Biochemist: The target is a bacterial DUF1257 domain-containing protein, and the design is a 73-residue minibinder.

The target sequence is MSHISRLKTRFVEKRYLLEALRDLGYEPEEGDLEIHSVRGKRTAVEIRIQPPLSYPIGFRKVKGAYEIVADWFGVMGVRPREFKQQLAQRYAYHAARDQLEAQGFTLVEETNEAGQIHLLLRRIG

The starting binder is MTVRLLADREVTPGKEPRQLPVRIYLDEDGDARILMAAYFKRGGKNWVAIFEAPADLETLEEIIARFLELFDQ

The two are predicted to dock like this:
Amino acid sequence: MSHISRLKTRFVEKRYLLEALRDLGYEPEEGDLEIHSVRGKRTAVEIRIQPPLSYPIGFRKVKGAYEIVADWFGVMGVRPREFKQQLAQRYAYHAARDQLEAQGFTLVEETNEAGQIHLLLRRIG
Amino acid sequence: MTVRLLADREVTPGKEPRQLPVRIYLDEDGDARILMAAYFKRGGKNWVAIFEAPADLETLEEIIARFLELFDQ
């Protein structure tokens, strides 16, 4: 049945979430926004993406972490579990890289293999 | 969840002490995890310490701090 559902995440930092969404090919909108269900119910979100020919997917921070908010019945071309997994990997990539670069590491090599991200960094100092 | 030490062992020479290989992967529940390996010298021998942790912001700060302690020996 069509309804808006909420998926919990460990995404705390908006900047890494936004970069992760861009990596997956979306153009996220920020603000005081809302999404709607197939049945016309509405809920407030802080970040919204629009998959092609699909109902929207939103993000709302609840108790310090973002939740993924959508009517998955109306969402086309995006599987909820796969989307959350891909997003989590990209989020972790940006969080780890940003934190390590702030500590003097430089990215030397990056590869993706078997659904895993492999990084090699080198400390300059 | 906390940082876990997976390995602390002697290794064959060939890795630079300032290198940090990192792997980001999904566990069975679909949560992102990060694995980092620090290469260092101790007692005239080459060592590696391998840490694994959930890839959330607080845990990343802790694992990075532990790696920096090893690099600063």

Where do they meet?

Structural biologist: The binder's second strand pairs with the target strand running from Q116 to R123. Its helix lies against target helix residues A95, A96, Q99, L100 and Q103, and loop residue F105. All structures and outcomes here come from comparing computer predictions, not from measurements.

Biochemist: Binder D31, in the third strand, has no lasting target contact. What's the binding verdict on D31E?

Structural biologist: Indifferent: no real change is predicted. The longer acid finds no steady partner either, and the starting design stays.

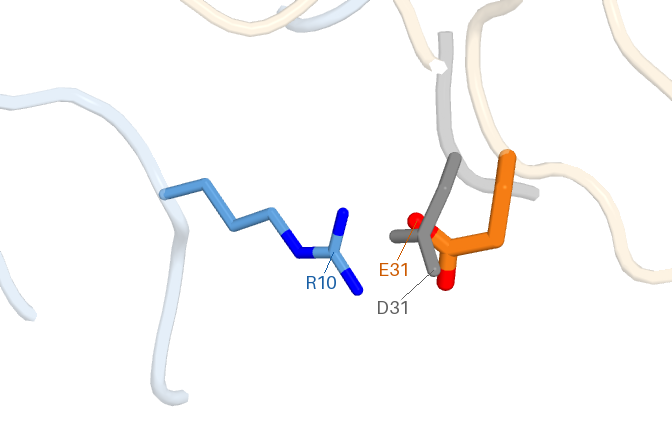
D31E near target R10, with the old side chain gray, the new one orange and the target blue. Dashes in these pictures mark polar contacts in a single prediction; the description keeps to bonds found in a majority of the models.

Biochemist: L68, in the binder's helix, rests against target Q103 and F105. Does L68V improve binding?

Structural biologist: Yes, in the prediction, and this becomes the best design so far. Valine keeps the Q103 contact but gives up F105, so the contacts alone don't explain the gain.

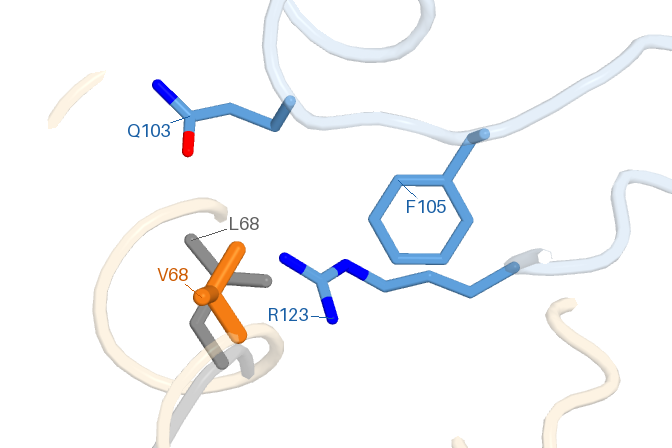
L68V with target Q103, F105 and R123.

Biochemist: Binder loop residue E28 grazes target R81. Does the E28G mutant hold on as well as before?

Structural biologist: Yes, just as well, as modelled. Glycine makes no steady contact, while binder L57 picks up target E13. The glutamate probably contributes little, and the edit isn't kept.

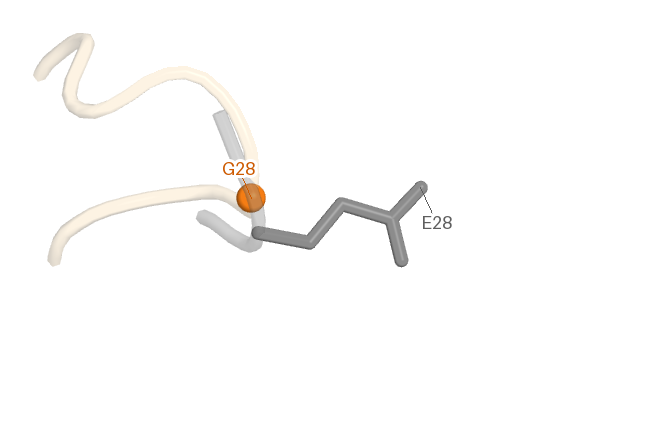
E28G, with no target residue close enough to draw.

Biochemist: Binder V68 sits against target Q103. What's the verdict on V68Q?

Structural biologist: Unfavorable: weaker predicted binding, so valine stays. Glutamine hydrogen-bonds to Q103 and binder L57 gains contacts, but binder R18 loses its hydrogen bond to the target G125 backbone. A nonpolar side chain may suit this spot near F105 better, since an amide must shed water to pack there.

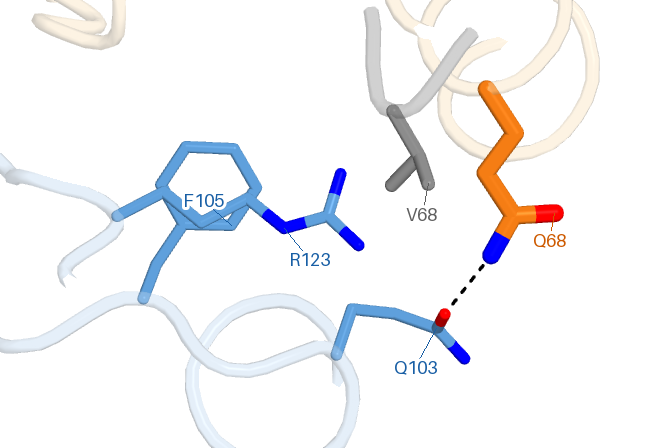
V68Q with target Q103, F105 and R123.

Biochemist: I34, in the binder's third strand, only just reaches target A96. Does I34Y improve binding?

Structural biologist: Yes, it is predicted to, and the edit is carried forward. Tyrosine lies against target A92 and A96 and hydrogen-bonds to the A92 backbone. Those small alanines probably leave room for a ring and access for its hydroxyl. Elsewhere, binder D29 gains a backbone hydrogen bond to target R81, and binder L60 meets Q99.

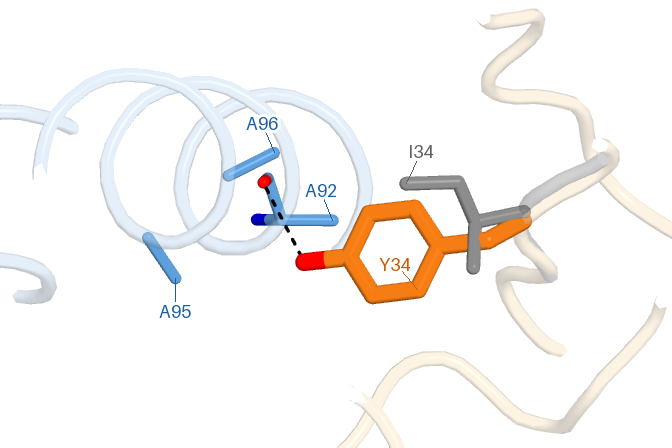
I34Y with target A92, A95 and A96.

Biochemist: In the pairing strand, binder R18 bonds to the backbones of target R123 and G125, close to R123's positive charge, while Y25 touches target Q116. With R18Q and Y25S, does the binder hold on as well?

Structural biologist: Yes, about as well by computation, and neither edit is kept. Q18 preserves the backbone pairing with R123, shedding both the like charge and the G125 bond, which may offset each other. S25 still touches Q116. Among other shifts, binder D31 gains a salt bridge with target R10.

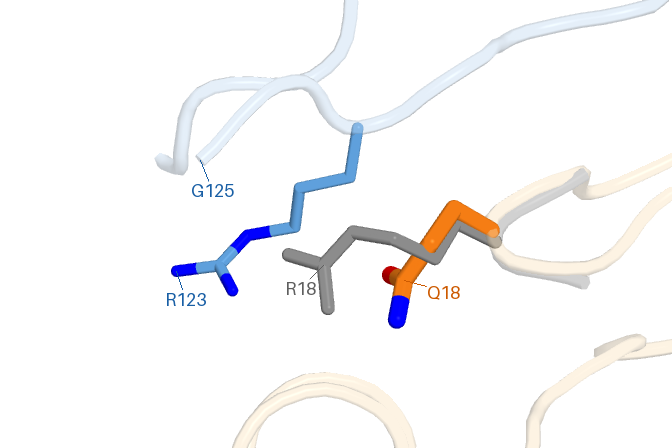
R18Q with target R123 and G125.

Biochemist: Binder L20, in the same strand, nestles against target L100 and F105 and pairs with the L121 backbone. What's the verdict on L20Q?

Structural biologist: Unfavorable: far weaker predicted binding, so leucine stays. The mutant can't be placed reliably on the target, leaving no new contacts to interpret. The likely cost is putting a polar amide into a hydrophobic patch.

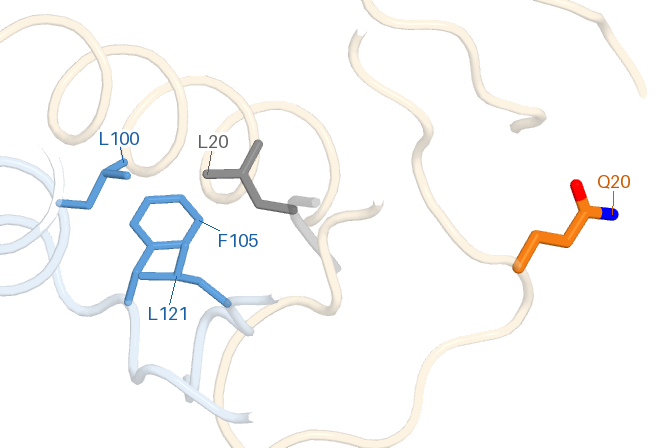
L20Q laid onto the earlier design's pose, with target L100, F105 and L121.

Biochemist: Binder strand residues P21 and L26 contact target L120 and Q85 respectively, while D31 has no steady partner. Does combining P21D, L26I and D31E improve binding?

Structural biologist: Yes, the prediction makes this the best design so far. D21 only brushes target H118 and L119, I26 keeps Q85, and E31 forms a salt bridge with R10. A few contacts disappear, including binder V22's with target L121. The salt bridge may help, as may removing a proline from a strand, but D31E alone is neutral in the starting design, and no single edit can take the credit.

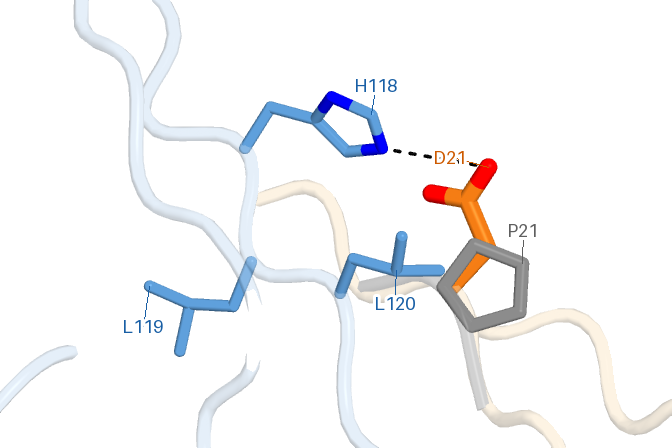
P21D with target H118, L119 and L120.

Biochemist: Binder V68 still touches target Q103. Does the V68L mutant hold on as well as before?

Structural biologist: Yes, just as well in the model, so valine remains. Leucine also touches Q103, and binder V22 regains target L121. Valine's earlier advantage apparently depends on the rest of the binder.

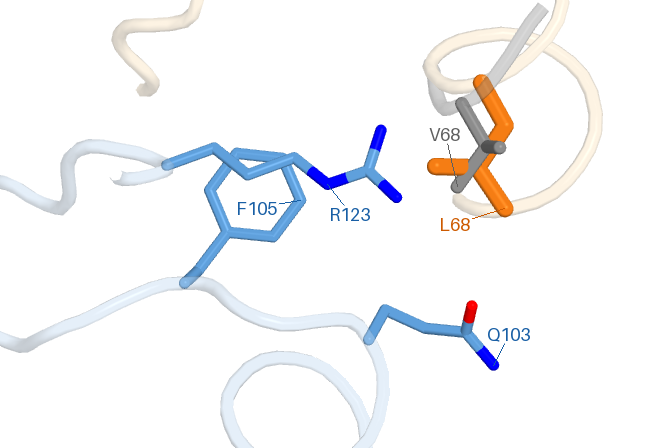
V68L with target Q103, F105 and R123.

Biochemist: Binder L20 is tucked against target L100, F105 and L121. What's the verdict on L20W?

Structural biologist: Indifferent: computed binding hardly changes, and leucine stays. Tryptophan keeps L100, F105 and the backbone bond to L121, though not the packing against it. Binder R23 gains a hydrogen bond to target Q116, while E31 loses its salt bridge. The patch seems to accept a larger hydrophobic group without rewarding it.

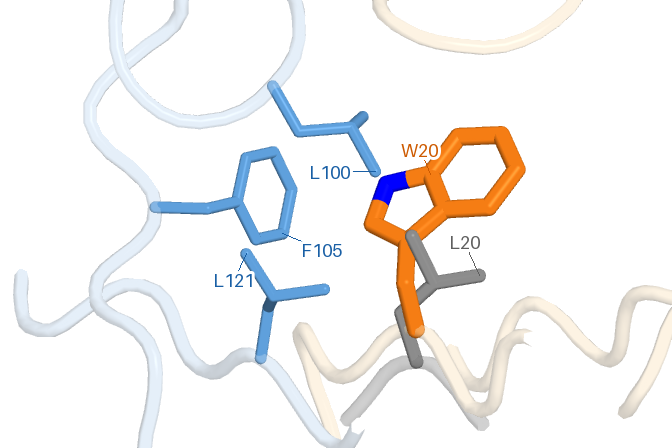
L20W with target L100, F105 and L121.

Biochemist: Take binder L20 on that patch and V68 beside target Q103. Does L20E with V68E improve binding?

Structural biologist: No, predicted binding is far worse, and both edits are dropped. The binder shifts: E20 still touches F105 but forms a backbone bond and salt bridge with target R123, while E68 has no stable contact. Binder R18 and V22 lose their backbone pairing with target R123 and L119. Charge beside the hydrophobic patch plausibly pulls the strand out of register, though the edits' effects can't be separated.

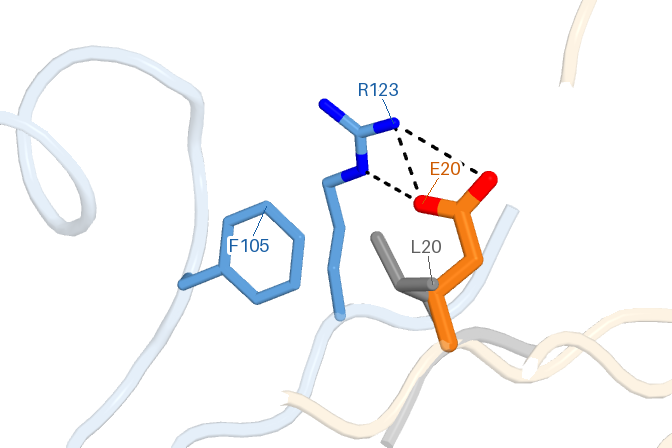
L20E with target F105 and R123, the old binder laid onto the new pose.

Biochemist: L60, in the binder's helix, covers target A95, A96 and Q99. Does the L60Q mutant hold on as well?

Structural biologist: No, it is expected to hold on far less well, so leucine stays. Glutamine touches the same residues and even hydrogen-bonds to Q99. That bond probably can't repay the cost of burying an amide against alanine methyl groups.

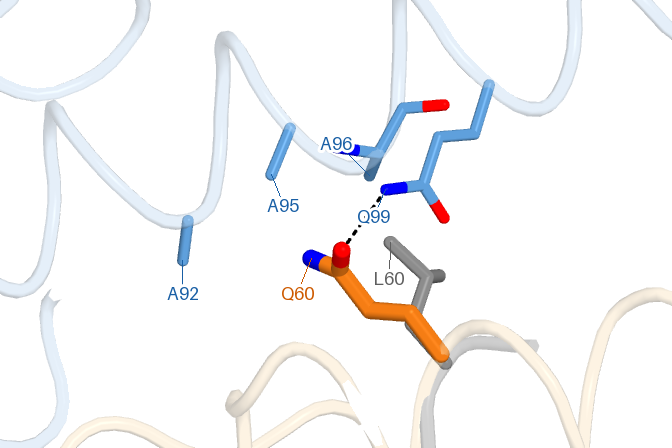
L60Q with target A92, A95, A96 and Q99.

Biochemist: In the binder's loops, E16 touches target R122 and D29 grazes R81. Its strand residue R23 skims target Q116, I117 and H118. What's the verdict on E16N, R23V and D29P together?

Structural biologist: Indifferent: no real predicted change, and none is kept. N16 still touches R122, V23 settles against Q116 and H118, and P29 has no lasting contact. Unless effects cancel, those charges seem dispensable.

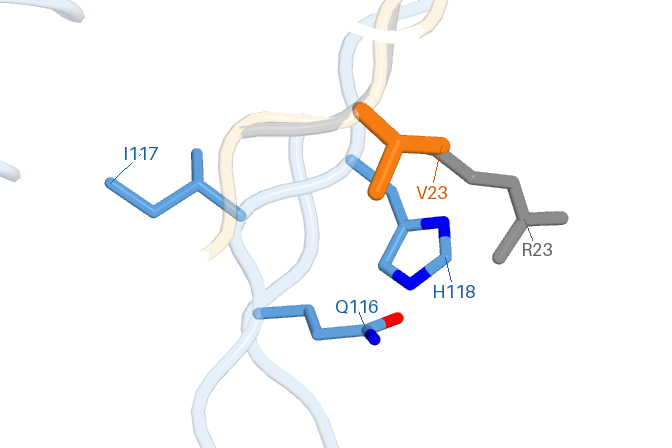
R23V with target Q116, I117 and H118.

Biochemist: Binder Q19, in the pairing strand, lies against target L120 and R122. Does Q19W improve binding?

Structural biologist: No, it's roughly neutral as modelled, and isn't adopted. Tryptophan keeps those contacts and adds target V108 and L121, while binder V22 and R23 also gain contacts. Why this brings no benefit isn't evident.

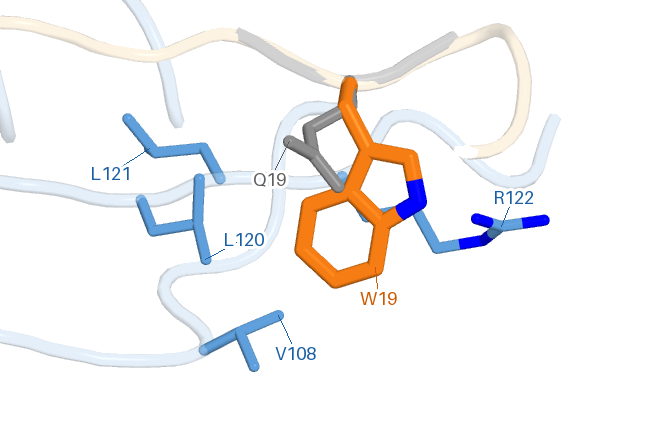
Q19W with target V108, L120, L121 and R122.

Biochemist: Binder D29 lightly touches target R81. In the binder's helix, E61 brushes target Q99 and D72 forms a salt bridge with R123. With D29T, E61I and D72N, does it hold on as well?

Structural biologist: Yes, just as well by prediction, so the best design so far stands. T29 still grazes R81, I61 rests against Q99, and N72 hydrogen-bonds to R123. That bond, or the added packing, may make up for the salt bridge.

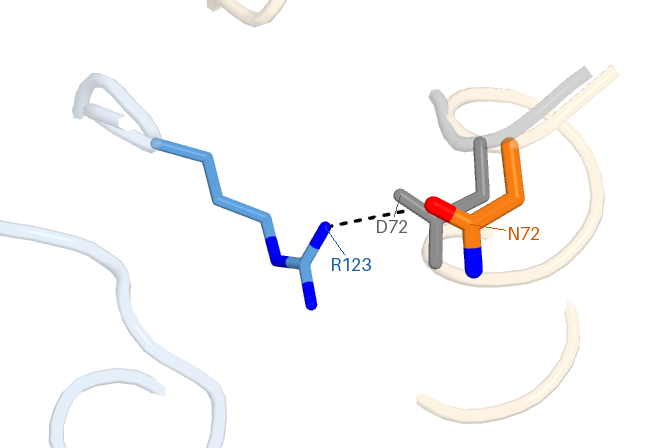
D72N with target R123.

Biochemist: Binder helix residue F67 has no steady target contact, and its neighbor V68 touches target Q103. What's the verdict on F67V with V68L?

Structural biologist: Favorable: stronger predicted binding, and both edits are kept. V67 just reaches target F105, while L68 contacts Q103, F105 and R123. V68L alone is neutral in this same background, so the gain appears to need F67V. Removing the ring may let leucine settle closer, but no mutant tests F67V alone.

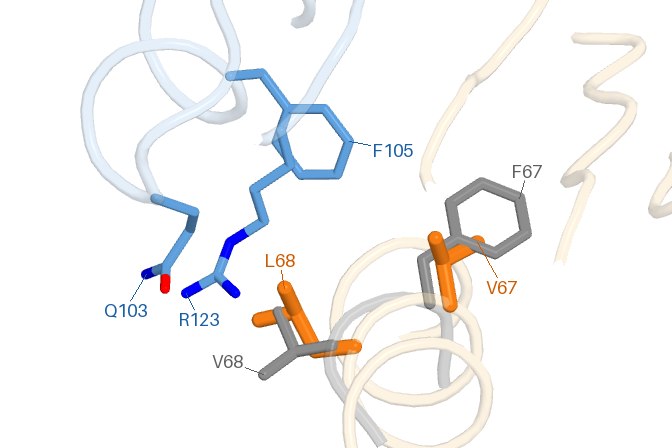
V68L and F67V with target Q103, F105 and R123.

Biochemist: Binder loop residue E28 makes glancing contact with target R81. Does E28A improve binding?

Structural biologist: No, the computed effect is roughly neutral, and glutamate stays. Alanine grazes R81 too. As with glycine, this suggests the side chain matters little.

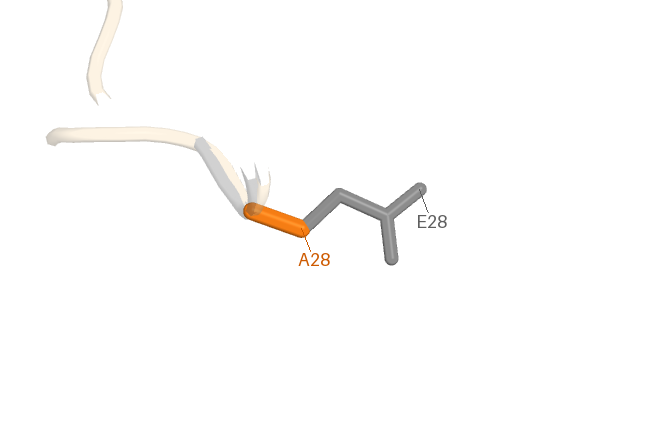
E28A, with no target residue near enough to show.

Biochemist: Which design ranks best overall?

Structural biologist: The one carrying P21D, L26I, D31E, I34Y and F67V, with leucine back at 68. It ranks far above the start, and its interface is confidently predicted.

Its sequence is MTVRLLADREVTPGKEPRQLDVRIYIDEDGEARYLMAAYFKRGGKNWVAIFEAPADLETLEEIIARVLELFDQ

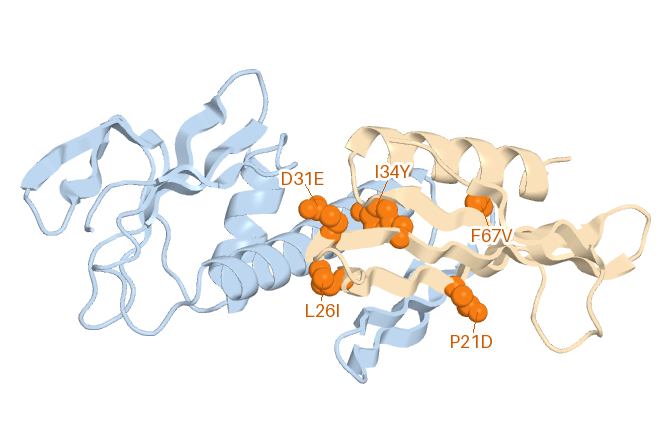
The whole final complex, with the target pale blue, the binder pale orange and side chains that differ from the start as orange spheres.

Biochemist: So what does this target want from a binder?

Structural biologist: The predictions favor a strand whose positions 18, 20, 22 and 24 pair with the backbones of target R123, L121, L119 and I117, backed by nonpolar packing. Binder position 20 needs a hydrophobic side chain, leucine or tryptophan, against target L100 and F105. Leucine at 60 and tyrosine at 34 suit the target's alanine-rich helix face. At 68, valine or leucine fits, and the best combination has leucine beside a valine at 67.

Acids at binder positions 31 and 72 can pair with target R10 and R123, though neither salt bridge looks essential, and loop positions 16, 28 and 29 appear tolerant. The thing to avoid is a polar side chain at 20, 60 or 68, and probably a charged one too, even when it offers a new hydrogen bond or salt bridge.